Reshaping a nanobody against a four-helix bundle protein from Aeromonas

A helical surface that mixes greasy, aromatic and charged side chains poses an awkward chemical problem. A binder has to shield the nonpolar parts from water, offer partners to any polar groups it buries, and do both with loops that can adopt the necessary shape. Here the target was a ClbS/DfsB family four-helix bundle protein from Aeromonas, possibly one domain of it, and the binder was a nanobody of 118 residues. Every structure and every statement about binding below was computed rather than measured.

Target sequence: MGIPQDKAELLLVIDTNFGKLLKALQAVPENRVQELAMEGHSKGTSMSVANLVAYLIGWNELVIKWIERDAAGLPVDFPETGFKWNELGRLAQKFYRDYEGLAYPALLARLMAARARIVELIVTRSDDELYGC

Starting nanobody: QVQLVESGGGLVQAGGSLRLSCAASGSIAGILQMGWYRQAPGKERELVAAIPSFVSSPYYADSVKGRFTISRDNAKNTVYLQMNSLKPEDTAVYYCAARDWDFILAYWGQGTQVTVSS

Folding the sequences together gives this model.
Amino acid sequence: MGIPQDKAELLLVIDTNFGKLLKALQAVPENRVQELAMEGHSKGTSMSVANLVAYLIGWNELVIKWIERDAAGLPVDFPETGFKWNELGRLAQKFYRDYEGLAYPALLARLMAARARIVELIVTRSDDELYGC
Amino acid sequence: QVQLVESGGGLVQAGGSLRLSCAASGSIAGILQMGWYRQAPGKERELVAAIPSFVSSPYYADSVKGRFTISRDNAKNTVYLQMNSLKPEDTAVYYCAARDWDFILAYWGQGTQVTVSS
């Protein structure tokens, strides 16, 4: 199995992987989601489960931004405006801050909404638009 | 459980060309981006070129624009880097990399040495 060759295969992979992830995140007790018990995305840092969800939201919404700007014929700054590919630790910290005001149920709802939007964008595109063939 | 295997590195005179290949295998169904990074002695690893599956044009670092071309053969799960007009400054270990849809996981090859002599 290689890189997905068509839209149906891609959608199946996304649905399967996200379903497993969401089930695991939903199992975390809300009173433990702020504990800095996990190794962070930058060397020598720690993160919480809430930080992990914020990171996931940040990346999913960033991918949505890329797709939407490309479709509109607008420039896309990779990975994000003001960040280089060797600065992904800085970007992770930005994501933590961007969503720090959300309680855990709202974080999960935001992540679900971002994933649903990505699926919608995939559904509306042809295989040629997605894979260039 | 993704394996990336680079090939095509070597020694070449300045002004010459090399073509790098990166074959992906294993559980790669969720991979959204493939690309090439390089690391010269004493420097940080830097992105050279990337080809995401959902945007119309590849990304290139400014230092290689017009000289390097990234392409993909989806049927073979292989990404290529055509390097033309090579300069001594291009000397580095070149790594193939892949990232999944959540950017949680990055997969790296073992690297292939490119040496450009003057």

Residues are numbered sequentially along each chain, without an antibody numbering scheme. The starting design had no reliably predicted position on the target and served as the initial running best. Each swap was made in the nanobody and judged against the running best of the moment.

Round 1 tried D102F in CDR3, and predicted binding was essentially unchanged. The original Asp102 had no dependable placement to compare with, while the new phenylalanine lay against the target's Asn17 and Phe18. Trading a charge for a ring thus produced a plausible contact without a clear benefit, and the swap was not kept.

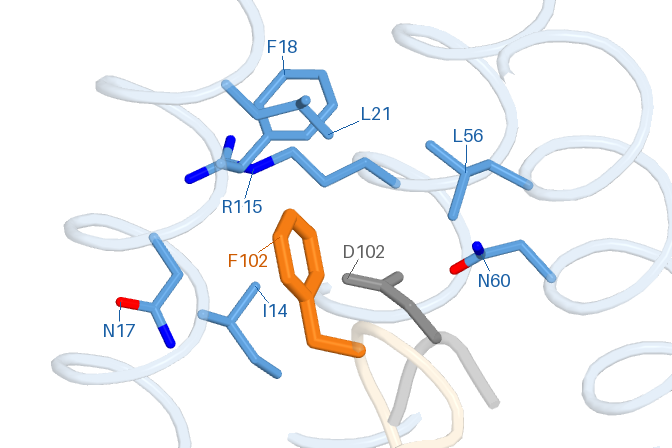
The D102F swap near the target's Asn17, Phe18 and Arg115, with the old side chain in gray, the new one in orange and target residues in blue. Each close-up shows one of several predicted models, with close polar atoms joined by dashes; a bond that most other predictions lack is treated as absent in the text.

In round 2, G26P in CDR1 made no appreciable difference to predicted binding. Proline restricts a backbone that glycine leaves flexible, but Pro26 formed no lasting contact with the target. The starting design remained the running best.

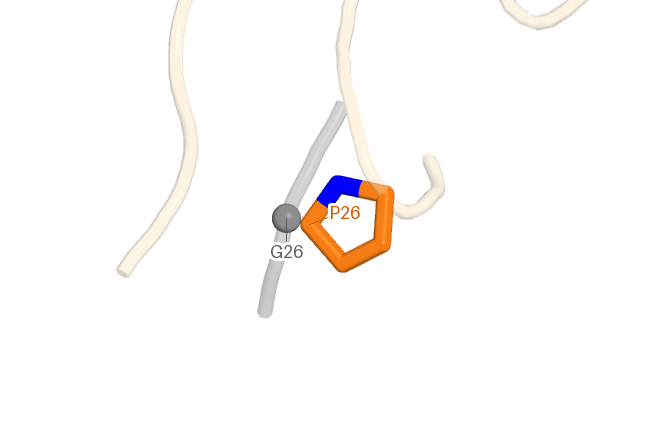
The G26P swap, with the old binder laid onto the new pose and no target residue close enough to be drawn.

Round 3 introduced S56R in CDR2, which improved predicted binding. Where the serine version had no settled pose, Arg56 rested against the target's Glu129. A long, positively charged side chain plausibly suited this acidic neighborhood, although the modelled contact was packing and not a salt bridge. This design became the running best.

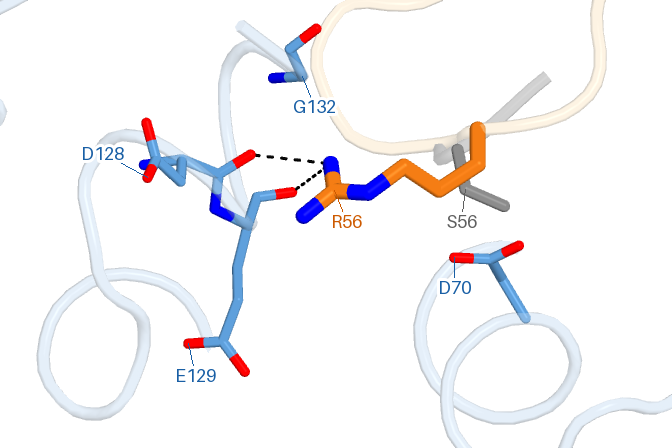
The S56R swap with the target's Asp70, Asp128, Glu129 and Gly132.

F54L, the CDR2 swap of round 4, was disfavored by the calculation. Phe54 had pressed against the target's Trp66 and Ile67 while its backbone formed a hydrogen bond with that of Leu130. With leucine, the nanobody could no longer be placed reliably. Staying hydrophobic was evidently not enough at this position, and the swap was dropped.

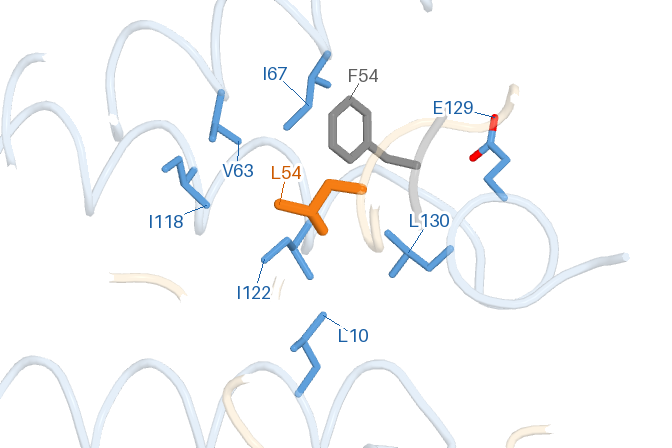
The F54L swap among the target's Val63, Ile67, Ile122 and Leu130.

Round 5 made Y59A, also in CDR2, and left predicted binding about where it was. Tyr59 had touched the target's Phe78, and the much smaller alanine still did. The tyrosine ring therefore seemed to contribute little in this design, but removing it gained nothing and it stayed.

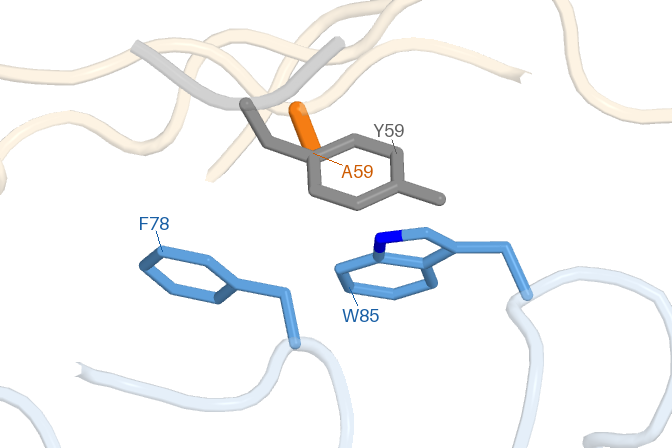
The Y59A swap beside the target's Phe78 and Trp85.

Round 6 combined F103S and I104T in CDR3, and predicted binding was greatly reduced. Phe103 had sat against the target's Trp59 and Val63, with a backbone hydrogen bond to Tyr55, whereas Ile104 only grazed Leu56. The variant had no trustworthy pose. Smaller, hydroxyl-bearing side chains probably covered this nonpolar surface poorly, though the round could not apportion the loss between the swaps. Both were discarded.

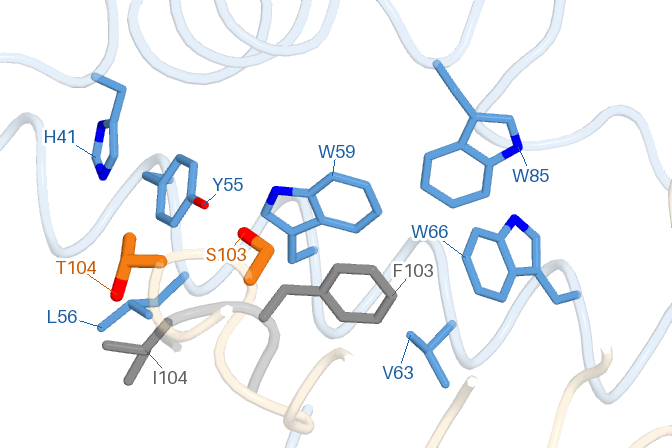
The F103S and I104T swaps laid onto the earlier design's pose, near the target's Tyr55, Leu56, Trp59 and Val63.

In round 7, the calculation strongly disfavored W101V in CDR3. Trp101 had nestled among the target's Leu10, Ile14, Val63, Ile67, Ile118 and Ile122, an aliphatic pocket assembled from several helices. With valine, the predicted docking became unreliable. Valine is greasy but short and branched near the backbone, so it likely could not reach far enough into the pocket. Tryptophan was retained.

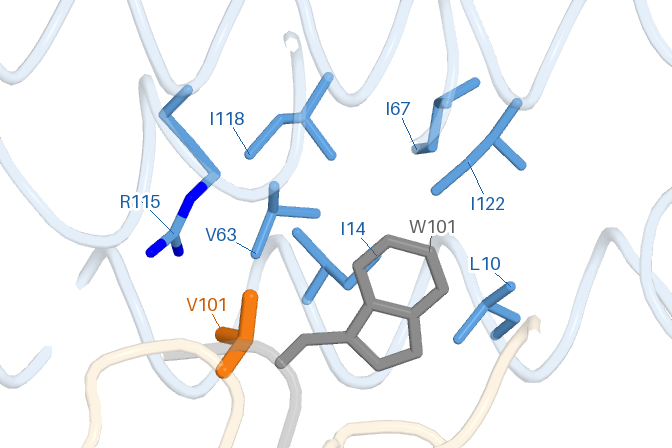
The W101V swap among the target's Leu10, Ile14, Val63, Ile67, Ile118 and Ile122.

Round 8 tested F103Y, and predicted binding was reduced. The phenylalanine's contacts with the target's Trp59, Val63 and Tyr55 gave way to an uncertain pose. Tyrosine differs only by a hydroxyl group, which suggested that the site had either no room or no hydrogen-bonding partner for a polar tip. The running best stood.

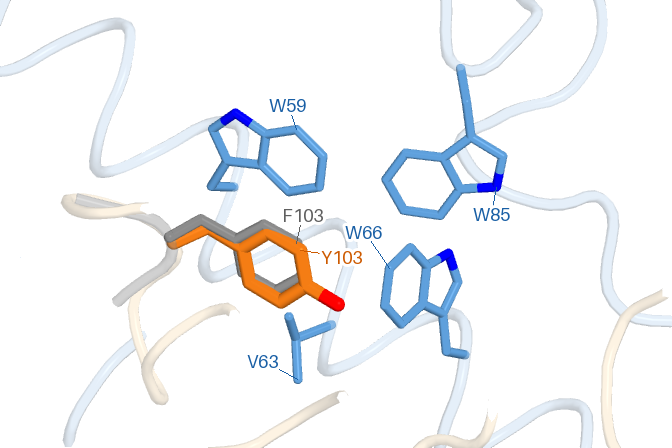
The F103Y swap with the target's Trp59, Val63, Trp66 and Trp85.

Round 9 paired S53V in CDR2 with W101M in CDR3, leaving predicted binding roughly unchanged. Ser53 had made a backbone-to-backbone hydrogen bond with the target's Tyr131, while valine merely brushed Leu130 and Tyr131. Methionine reached the target's Ile14 and Ile118, only part of the pocket that tryptophan had occupied.

The rest of CDR2 shifted as well. The nanobody's Phe54 left the target's Trp66 and met Ile122, Val55 moved against Trp66, and the Arg56 backbone gained a hydrogen bond to Asp70. Methionine's length may have let it serve where valine had not, or gains in CDR2 may have offset a loss in the pocket. Neither swap was carried forward.

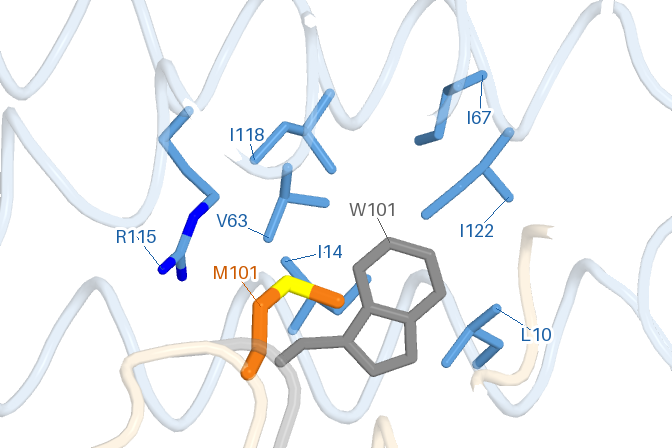
The W101M swap among the target's Leu10, Ile14, Ile118 and Ile122.

Round 10 brought F103N and a large reduction in predicted binding. The nanobody lost its defined position, in which Phe103 had covered the target's Trp59 and Val63, and the swap was rejected. Asparagine removes the ring and adds polarity. Together with the serine and tyrosine variants, it pointed to a site that preferred a large, entirely nonpolar side chain.

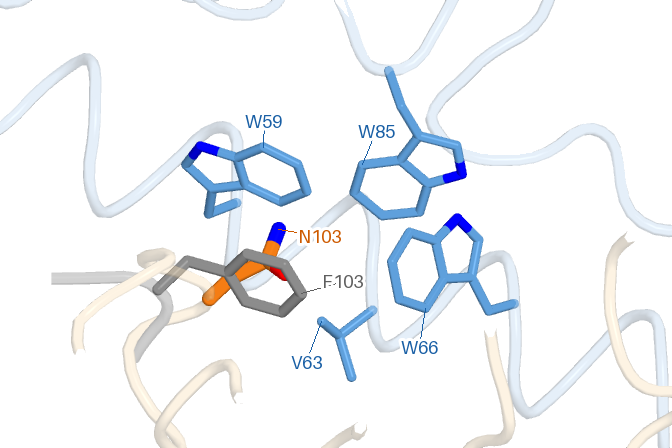
The F103N swap laid onto the earlier design's pose, beside the target's Trp59, Val63 and Trp66.

L32D in CDR1, tried in round 11, was heavily disfavored by the calculation. Leu32 had made only glancing contact with the target's Val63 and Trp66, yet the aspartate variant had no dependable pose. So light a contact hardly explained the size of the loss. A likelier cause was the cost of stripping water from a charge beside a greasy surface, or a disturbance of the nanobody's own loops. Leucine stayed.

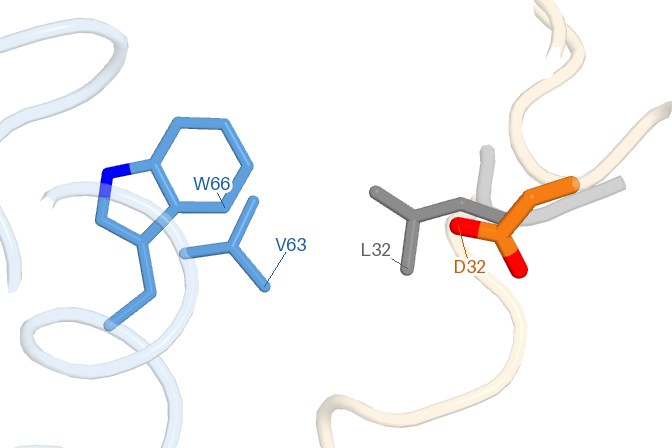
The L32D swap next to the target's Val63 and Trp66.

With F54N in round 12, predicted binding was reduced. Phe54 had leaned on the target's Trp66 and Ile67 and bonded through its backbone to Leu130, but the asparagine variant could not be positioned with confidence. A polar amide did no better here than leucine had, so polarity alone did not account for the results. The swap was set aside.

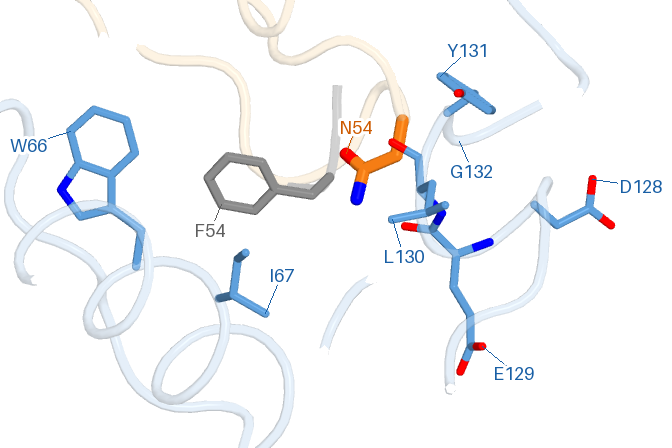
The F54N swap laid onto the earlier design's pose, near the target's Trp66, Ile67 and Leu130.

Round 13 made D102H in CDR3, which the calculation disfavored. In the running best, Asp102 formed a salt bridge with the target's Arg115. Histidine lacks the negative charge, and the pose became uncertain, so aspartate was kept. The neutral result for phenylalanine had come in the starting design, which had no established salt bridge to lose. The charge probably mattered once the nanobody had settled into place.

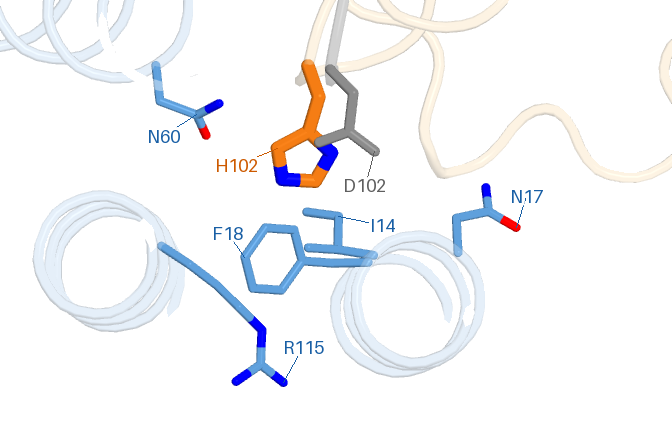
The D102H swap with the target's Asn17, Phe18, Asn60 and Arg115.

Round 14 changed neighboring CDR2 residues with P52F and S53A, and predicted binding was greatly improved. Pro52 had touched only the target's Phe78, whereas phenylalanine lay against Trp66, Phe78 and Trp85. Ala53 gave up the serine's backbone hydrogen bond with the target's Tyr131 and just skimmed Leu130. Nearby, the nanobody's Val55 gained contact with Trp66 and Ile67, the Arg56 backbone bonded to Asp70, and Phe54 moved off Trp66.

Fitting a ring into an aromatic cluster was an attractive explanation, but neither swap was tested alone. Much of the same loop rearrangement had appeared in round 9, when Ser53 was also replaced, so that position may have contributed. Both swaps entered the running best.

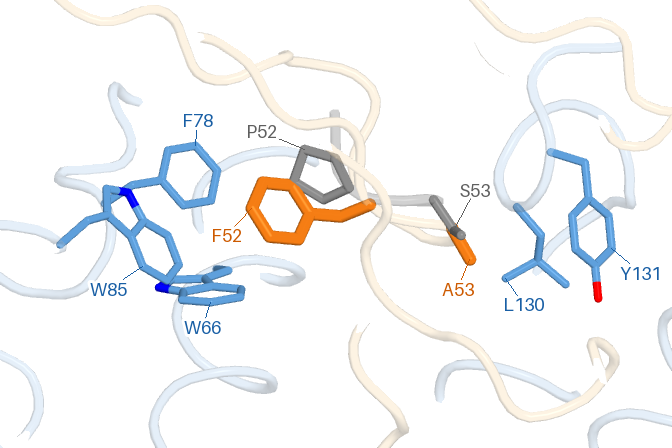
The P52F and S53A swaps with the target's Trp66, Phe78, Trp85, Leu130 and Tyr131.

In round 15, W101F left predicted binding about level. In this design Trp101 contacted the target's Ile14, Val63, Ile118 and Ile122. Phenylalanine met Leu10 and Ile14 instead, and the neighboring Asp102 gained a hydrogen bond to the target's Asn60. As with methionine, a sizeable hydrophobic side chain appeared adequate without matching all of tryptophan's contacts. The running best kept Trp101.

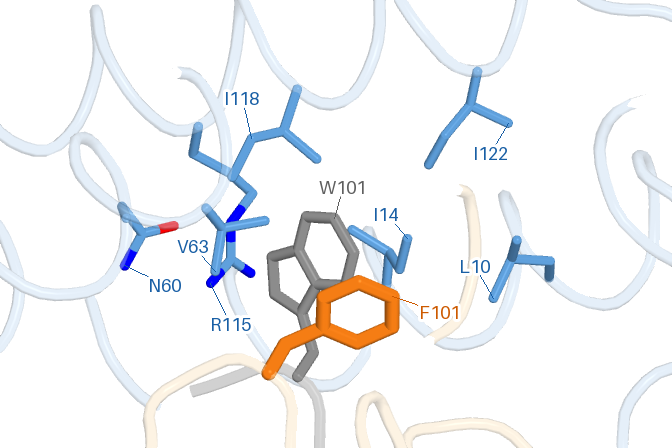
The W101F swap near the target's Leu10, Ile14, Asn60, Val63 and Ile118.

Round 16 tried F54G, and the calculation strongly favored it. Phe54 had by then been resting on the target's Ile67 and Leu130. Glycine gave up that packing but restored the backbone-to-backbone hydrogen bond with Leu130, and the nanobody's Trp101 regained contact with Ile67.

Glycine can adopt backbone angles that are costly for other residues, and it may have let the loop approach more closely. Leucine and asparagine would have removed the ring without offering the same freedom or space. They were tested before positions 52 and 53 changed, however, so glycine's advantage may have depended on the remodelled loop. The variant became the running best.

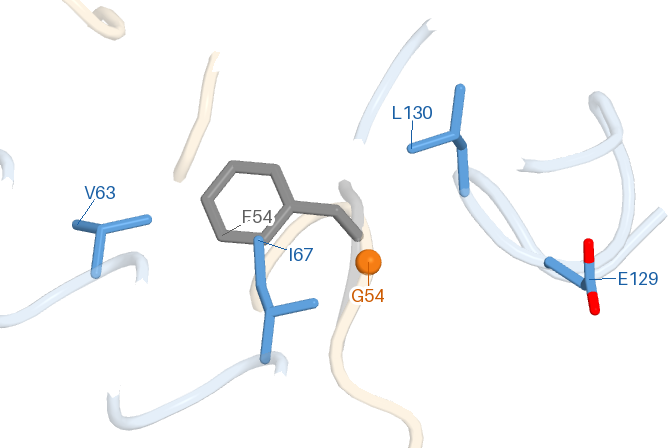
The F54G swap beside the target's Val63, Ile67, Glu129 and Leu130.

Round 17 combined V55N and S57N in CDR2, and predicted binding was sharply reduced. Val55 had fitted against the target's Trp66, Ile67 and Asp70, and the Ser57 backbone had hydrogen-bonded to Asp70. The variant had no reliable placement. An amide may have been a poor substitute for valine on a largely nonpolar surface, or the loop may have changed shape, but the effects of the two swaps could not be separated. Neither was kept.

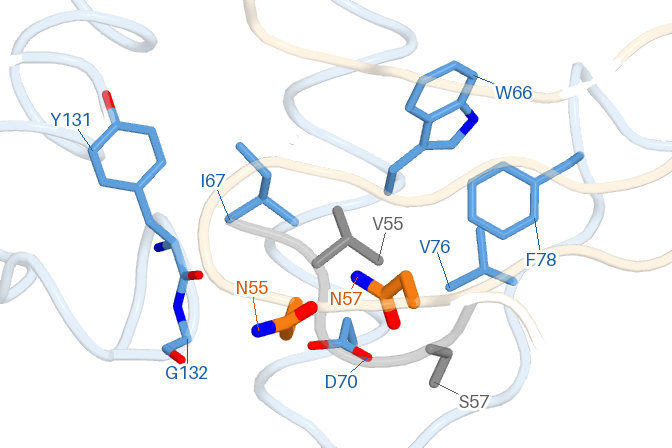
The V55N and S57N swaps laid onto the earlier design's pose, near the target's Trp66, Ile67 and Asp70.

The best design overall was the one from round 16, carrying P52F, S53A, F54G and S56R, all in CDR2. Its predicted binding was greatly improved over the start, and its interface was modelled with confidence.

Final nanobody: QVQLVESGGGLVQAGGSLRLSCAASGSIAGILQMGWYRQAPGKERELVAAIFAGVRSPYYADSVKGRFTISRDNAKNTVYLQMNSLKPEDTAVYYCAARDWDFILAYWGQGTQVTVSS

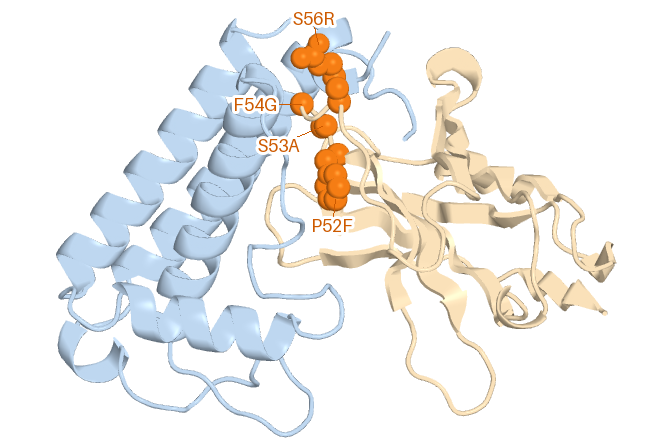
The whole final complex, with the target in pale blue, the nanobody in pale orange and the side chains that differ from the start as orange spheres.

Taken together, the predictions favored a binder with hydrophobic anchors in CDR3. Position 101 needed a side chain large enough to enter the target's pocket around Leu10, Ile14, Ile118 and Ile122, with tryptophan retained, phenylalanine comparable and methionine tolerated alongside another swap. Position 103 was best served by phenylalanine against the target's Trp59 and Val63. Between them, Asp102 supplied a negative charge for the target's Arg115.

In CDR2, the favored combination was Phe52 with Ala53, placing a ring among the target's Trp66, Phe78 and Trp85, followed by a glycine at 54 whose backbone reached Leu130. Val55 covered the target's Trp66 and Ile67. Arg56 ended up in a salt bridge with Asp70, which also engaged the backbones of Arg56 and Ser57. The nanobody's framework added support that no swap tested, with Leu47 against the target's Trp85, and Arg72 and Asn74 bonding to the backbone of Tyr131.

The calculations argued against a short side chain at 101, polar groups at 103, histidine in place of Asp102, a negative charge at 32, leucine or asparagine at 54, and asparagines at 55 and 57 together. What they favored was nonpolar bulk where the target had room for it, complementary charges beside it, and a loop able to bring its own backbone to the surface.